Nanobody variants against a bacterial aminotransferase domain protein

The target was a bacterial aminotransferase class I/class II domain-containing protein.

Target sequence: MEDYVKEVMEKSKPKLEEFLKTKQISFYPSSANFLMLKIQNPDNIIESLKSKGILVRPKKDSNGKDAVRISIGTLKDTERFIGAFSEILDKGI

Starting nanobody, numbered sequentially along the chain: QLQLVESGGGLVQAGGSMRLSCAASRNISKDWTGWHRQAPGKQRELVAKILSGITMYADSVKGRFTISRDNTKNTVYLQMNSLKVEDTAVYYCAAFDFDEDETYWGQGTQVTVSS

Co-folded model of the target and the binder:
Amino acid sequence: MEDYVKEVMEKSKPKLEEFLKTKQISFYPSSANFLMLKIQNPDNIIESLKSKGILVRPKKDSNGKDAVRISIGTLKDTERFIGAFSEILDKGI
Amino acid sequence: QLQLVESGGGLVQAGGSMRLSCAASRNISKDWTGWHRQAPGKQRELVAKILSGITMYADSVKGRFTISRDNTKNTVYLQMNSLKVEDTAVYYCAAFDFDEDETYWGQGTQVTVSS
Repeated sequence: MEDYVKEVMEKSKPKLEEFLKTKQISFYPSSANFLMLKIQNPDNIIESLKSKGILVRPKKDSNGKDAVRISIGTLKDTERFIGAFSEILDKGI
Repeated sequence: QLQLVESGGGLVQAGGSMRLSCAASRNISKDWTGWHRQAPGKQRELVAKILSGITMYADSVKGRFTISRDNTKNTVYLQMNSLKVEDTAVYYCAAFDFDEDETYWGQGTQVTVSS
């Protein structure tokens, strides 16, 4: 339990946050084991992630704006998410 | 299947502003859309792109350029502020269609920044 929480909070979450910052993706500050990404009209991105085996949840923020919730788990799962999302963000133009 | 038509280019003084427009022949809300530029003697480079509110900018234009999209008009904009002589280039509108796995390009519009 404590080792898992340490992995999530000390390894996975910082790695995910650094990735999002590098890709210029805004997210809400969180002390929990998830992040809320500021993504408008997210269905296309959610479907693209699903096609790569990654399931994420559409949400609304407190102002009713679109967001996507990303659960933060093991470092391996976080690296898998980062890889899949990188392909979507870097593909095409 | 996708035509892109740029407009808004021309001559502008350093420090000035200019807005480029790119009209698409269909709905582009699901596409990466954006702008590349090619200066004389240089390779074409990404300036800015937008998908689902995610925006990405080249380091050289961050804070000065803003990409936006009006999905009701199928139009992508590039607001260029604090222009520098080094921003002189042909600017190309581009879109990536995820369904077709294809990239489409406009014809380009010249932007010339004079001192």

All structures and binding changes were computational predictions, not measurements.

1. M56N replaced a CDR2 methionine that lay against target K23. Predicted binding was reduced, and the starting sequence remained the working design. The asparagine only grazed target K23 and Q24, suggesting that a short polar side chain was a poor partner for the aliphatic stretch of the lysine.

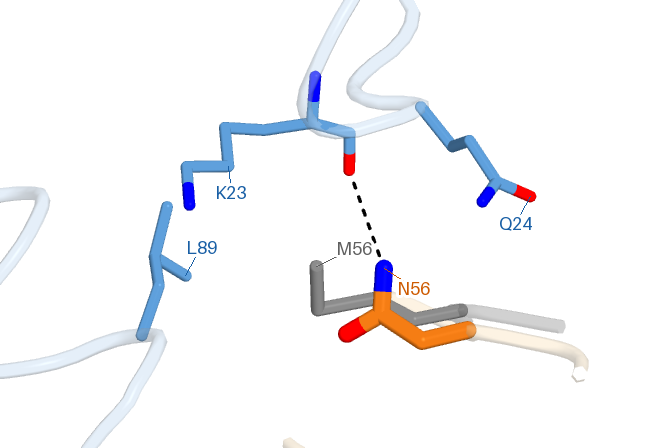
M56N near target K23, Q24 and L89, with the old side chain in gray, the new one in orange and target residues in blue. Dashes in these pictures mark polar contacts in a single prediction; only those that persist from model to model count as bonds in the text.

2. F96E altered a CDR3 phenylalanine that rested on target K91 and G92. The mutant was predicted to bind much more weakly and was discarded. It could not be placed reliably on the target, so no new contacts were assigned. A flat ring probably supplied packing that a carboxylate could not, even with a lysine nearby.

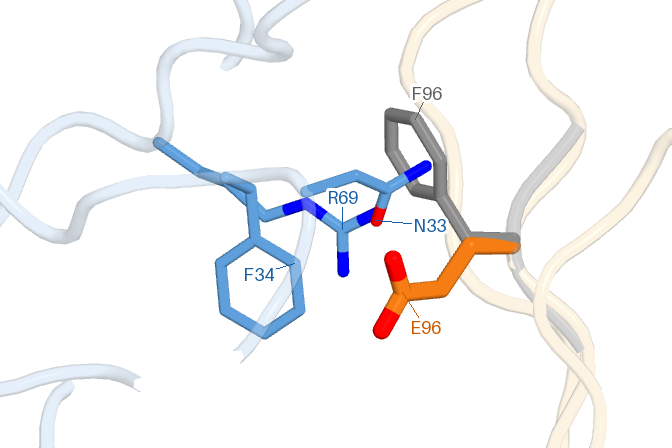
F96E with target N33, F34 and R69, the previous binder superimposed on the new pose.

3. S52M exchanged a CDR2 serine that hydrogen-bonded to the backbone of target Q40 and N41. Predicted affinity decreased, and the serine was retained. Methionine kept the main-chain bond to Q40 and touched target N44 and I45, but the other hydrogen bonds disappeared, as did the contact between binder A94 and target I93. The added packing apparently did not compensate for a small hydroxyl group suited to exposed loop backbone.

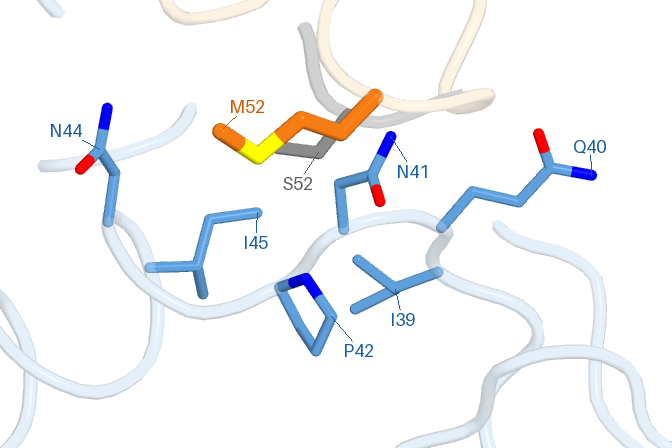
S52M beside the target segment from I39 to I45.

4. I28T+F96Y+E100R changed the ring lying on target K91 and G92, along with CDR1 and CDR3 residues that had no persistent target contact. The combination was predicted to be tolerated, with binding essentially unchanged, and was not adopted. Y96 touched the same residues as the phenylalanine, while T28 and R100 stayed out of the interface. Position 96 thus seemed to accept either aromatic ring.

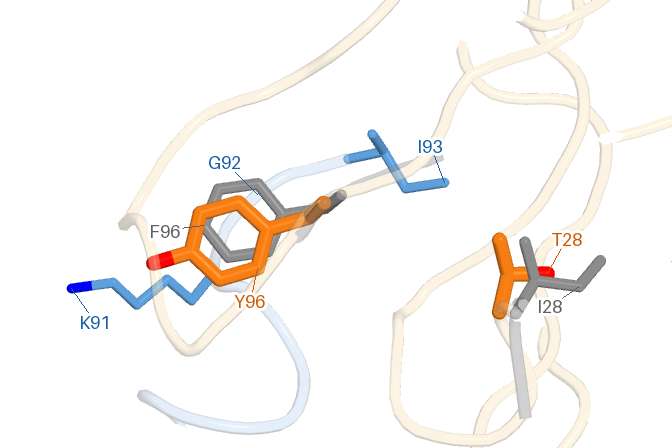
F96Y and I28T, shown with target K91, G92 and I93.

5. L51F replaced a CDR2 leucine that contacted target I45. This mutant was predicted to bind more tightly and became the working design. F51 reached target L89, and binder W32 settled against target I45 and I88, giving up its hydrogen bond to I88 and its contact with I93. Binder S52 also lost its bond to target N41. The phenyl ring may have filled the nonpolar space between the target helices well enough to outweigh those losses.

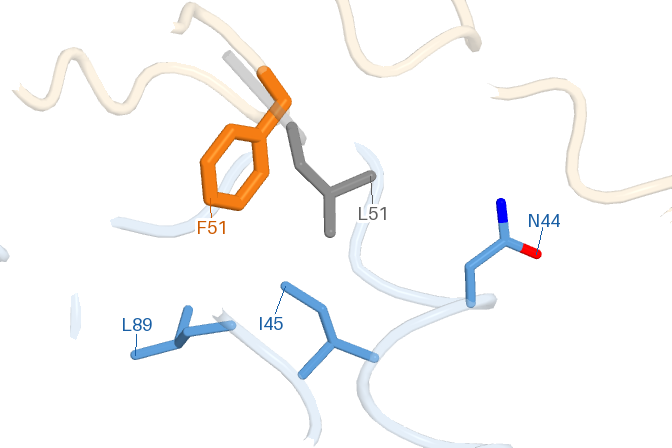
L51F among target N44, I45 and L89.

6. S52Q+M56Y altered the serine bonded to the backbone of target Q40 and the methionine lying on target K23. The pair was predicted to diminish binding, and neither replacement was kept. Q52 touched target I45 without bonding to Q40, Y56 met target Q24, and binder F51 shifted from target L89 to I45. Loss of the serine's hydrogen bonds was a plausible cause, in line with mutant 3, although the effect of the tyrosine could not be separated.

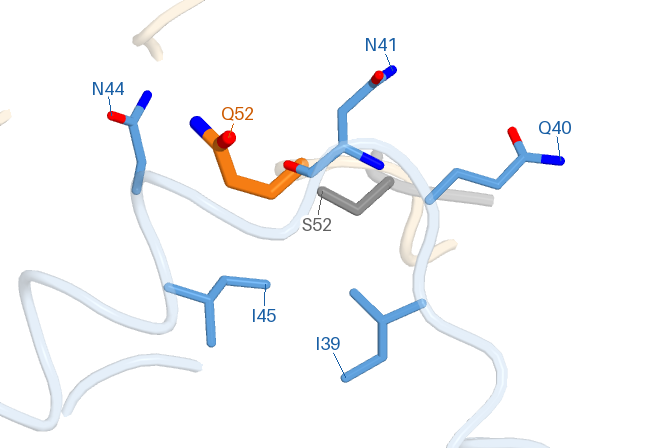
S52Q near target I39, Q40, N41, N44 and I45.

7. F51M+F98Q replaced a CDR2 phenylalanine in contact with target L89 and a CDR3 phenylalanine in contact with target N44. Predicted affinity decreased, so both rings stayed. M51 touched target I45, as the original leucine had, and Q98 only brushed target N44 and S48. Hydrogen bonds seen in the starting complex returned, but binder W32 no longer packed against target I45 and I88. Aromatic packing may have mattered more than those bonds, though either replacement could have been responsible.

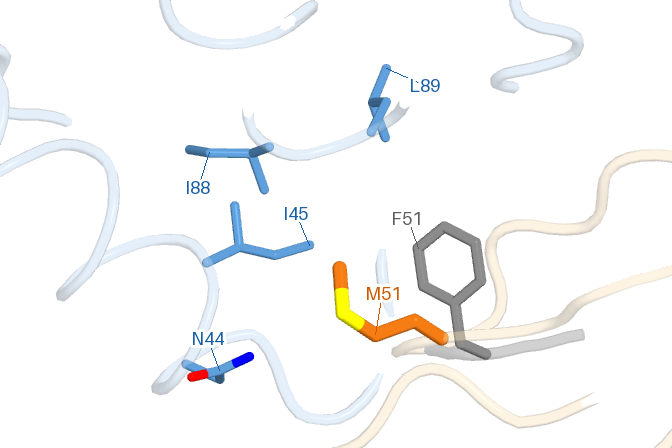
F51M with target N44, I45, I88 and L89.

8. M56L+F96Y+T103N changed the methionine on target K23, the phenylalanine on target G92, and a CDR3 threonine at the fringe of target G92 and I93. Predicted binding was improved, and all three replacements entered the working design. L56 lay against target K23 and Q24, Y96 spanned target K91 to I93, and N103 contacted target G92 and I93 while hydrogen-bonding to the I93 backbone. Binder W32 recovered its bond to target I88, and the backbone of binder S29 bonded to target N44. Fuller engagement of the target's C-terminus probably helped, but no single replacement could be credited.

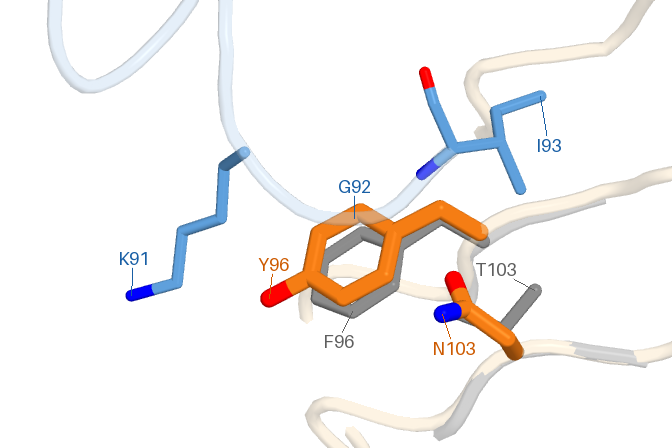
F96Y and T103N beside target K91, G92 and I93, the previous binder superimposed on the new pose.

9. S52I+Y96A replaced the serine, by then hydrogen-bonded to the backbone of target N41 and I45, and the tyrosine covering target K91 to I93. The combination was predicted to be severely damaging and was dropped. I52 touched target I39 and I45 and formed a main-chain bond to Q40, while A96 reached only target G92. Binder K49 also lost its bond to target L89. Removing the serine hydroxyl and the aromatic ring probably weakened separate parts of the interface at once.

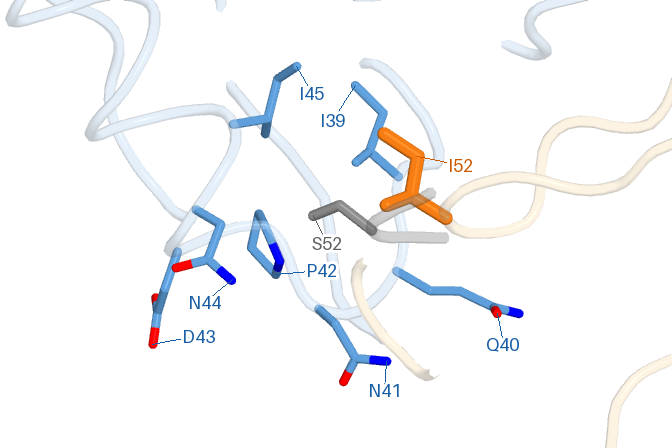
S52I alongside target residues I39 to I45.

10. W32Y+G53L+L56N changed the CDR1 tryptophan, which bonded to the backbone of target I88 and lay on L89 and I93. It also changed a glycine that skimmed target I39 and Q40 and the leucine on target K23 and Q24. Predicted affinity decreased sharply, leaving the working design as it was. No dependable binding mode emerged, so new contacts could not explain the result. Asparagine at 56 had already been unfavorable, and loss of the indole or crowding at 53 may have added to the cost.

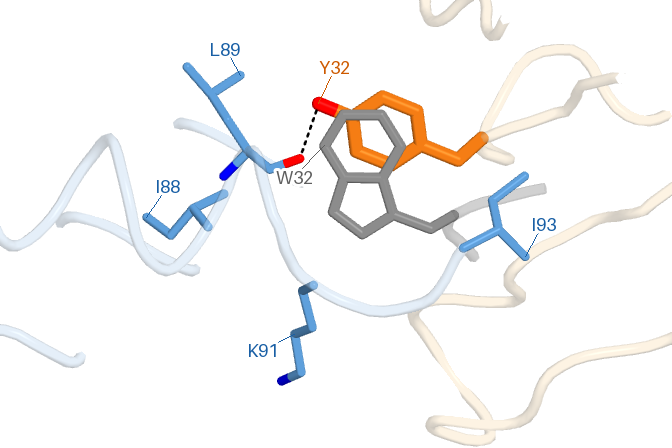
W32Y with target I88, L89, K91 and I93.

11. K30L exchanged a CDR1 lysine that made only marginal contact with target N44. The mutant was predicted to bind more weakly and was set aside. L30 touched target N41 and bonded through its backbone to N44. However, binder S29 lost its own bond to N44, and binder W32 lost its bond to target I88 and its contact with I93. The new interactions may have drawn CDR1 out of a more favorable arrangement.

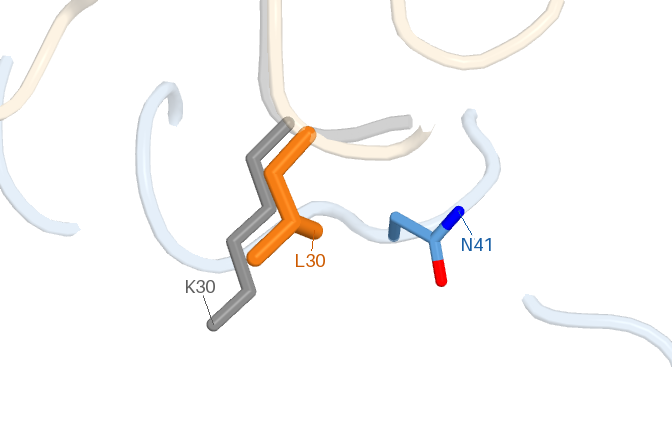
K30L near target N41, the previous binder superimposed on the new pose.

12. S52M+F98I altered the serine nestled against target N41, N44 and I45, and the phenylalanine that now rested on target I88. Predicted binding was greatly reduced, and neither change was carried forward. M52 touched target N44 and made a main-chain bond to Q40, whereas I98 found no lasting partner. Binder F51 and I54 lost contact with target N44 and I45, respectively. The decline exceeded that for S52M alone, which suggested a role for the ring at 98, although the surrounding sequence also differed.

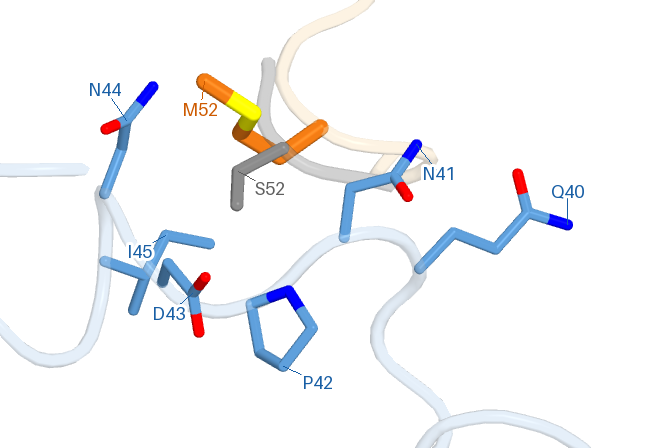
S52M alongside target residues Q40 to I45.

13. S52W put tryptophan in place of the serine that bonded to the backbone of target N41 and I45. The replacement was predicted to diminish binding strongly and was not retained. W52 contacted target N44, I45 and I88 and formed a main-chain bond to Q40. The serine's bonds vanished, however, along with those from binder S29 to target N44 and from binder W32 to target I88. The indole probably displaced its neighbors from a site better suited to a small polar residue.

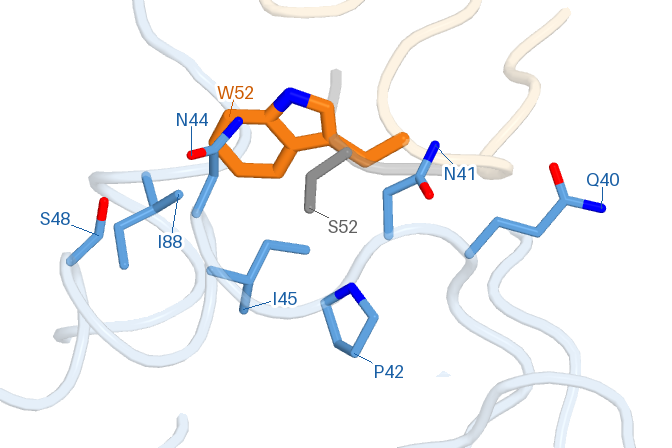
S52W among target Q40, N41, N44, I45, S48 and I88.

14. S29L+F51W+N103W replaced the serine whose backbone bonded to target N44, the phenylalanine on target N44, I45 and I88, and the asparagine holding target G92 and I93. The mutant was predicted to bind far more weakly and was rejected. L29 preserved the backbone bond and W51 extended to target S48, but W103 kept only the G92 contact. Binder W32 and A94 also parted from target I93. A loosened hold on this terminal isoleucine was a likely cause, though the replacements were not tested separately.

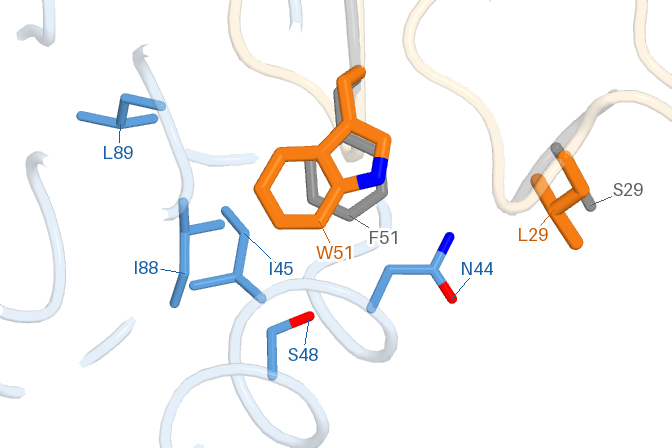
F51W and S29L with target N44, I45, S48, I88 and L89.

15. D31M+E100R replaced acidic residues in CDR1 and CDR3, neither of which touched the target consistently. The pair was predicted to be advantageous and was incorporated into the working design. M31 and R100 made no stable contact either, so direct interactions did not explain the gain. Altered loop conformation or reduced negative charge might have contributed. E100R had appeared in mutant 4 with no net effect, but the different context prevented assigning the benefit to D31M.

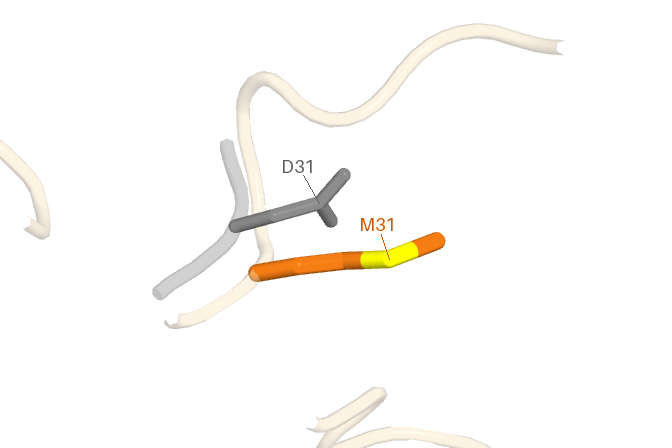
D31M, with no target residue close enough to be drawn.

16. K49F+S52Y+Y57T changed three CDR2 residues. K49 bonded to the backbone of target L89 and lay against I93, S52 bonded to the backbone of target N41, N44 and I45, and the main chain of Y57 bonded to target Q24. Predicted affinity decreased steeply, and the working design was kept. The mutant's placement was too uncertain to define contacts. Exchanging well-positioned hydrogen-bond donors at 49 and 52 for bulky rings was a plausible cause, while the role of Y57T remained unknown.

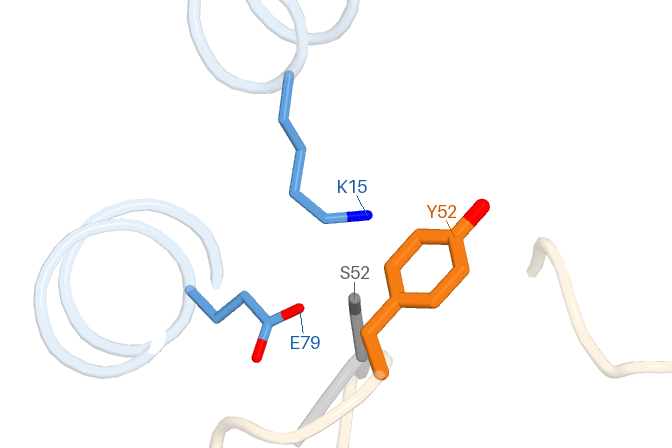
S52Y with target K15 and E79, the previous binder superimposed on the new pose.

The best design carried D31M+L51F+M56L+F96Y+E100R+T103N, accumulated from mutants 5, 8 and 15. It was predicted to bind much more tightly than the starting nanobody, and its interface was modelled with confidence.

Final sequence: QLQLVESGGGLVQAGGSMRLSCAASRNISKMWTGWHRQAPGKQRELVAKIFSGITLYADSVKGRFTISRDNTKNTVYLQMNSLKVEDTAVYYCAAYDFDRDENYWGQGTQVTVSS

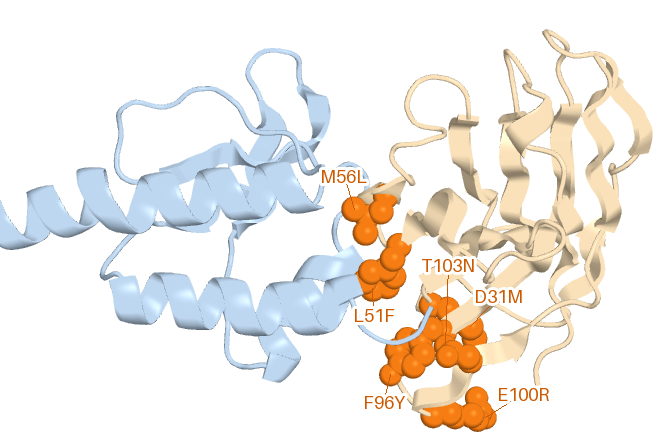
The whole final complex, with the target in pale blue, the binder in pale orange and side chains that differ from the start as orange spheres.

Overall, the predictions favored a binder that covered the target's nonpolar helical surface and hydrogen-bonded to the exposed backbone around it. Binder W32, F51, I54 and F98 together covered target I45, F85, I88 and L89, with phenylalanine preferred over leucine at 51. Binder W32, H36, K49, A94, Y96 and N103 surrounded the terminal target I93. The favored designs kept an aromatic ring at 96, and the best had side chains at 32, 49 and 103 that bonded to target backbone. Position 52 appeared to need a small polar residue, since every mutant with something larger than serine had lower predicted affinity. At 56, a nonpolar leucine or methionine suited the contact with target K23.

The predictions argued against bulk at binder position 52, glutamate at 96, asparagine at 56 and leucine at 30. Combined replacements also argued, less directly, against removing the rings at 32 and 98, replacing K49, or placing tryptophan at 51 or 103. Extra packing was generally not favored when it came at the expense of the S52 hydroxyl or the enclosure of the target's C-terminus.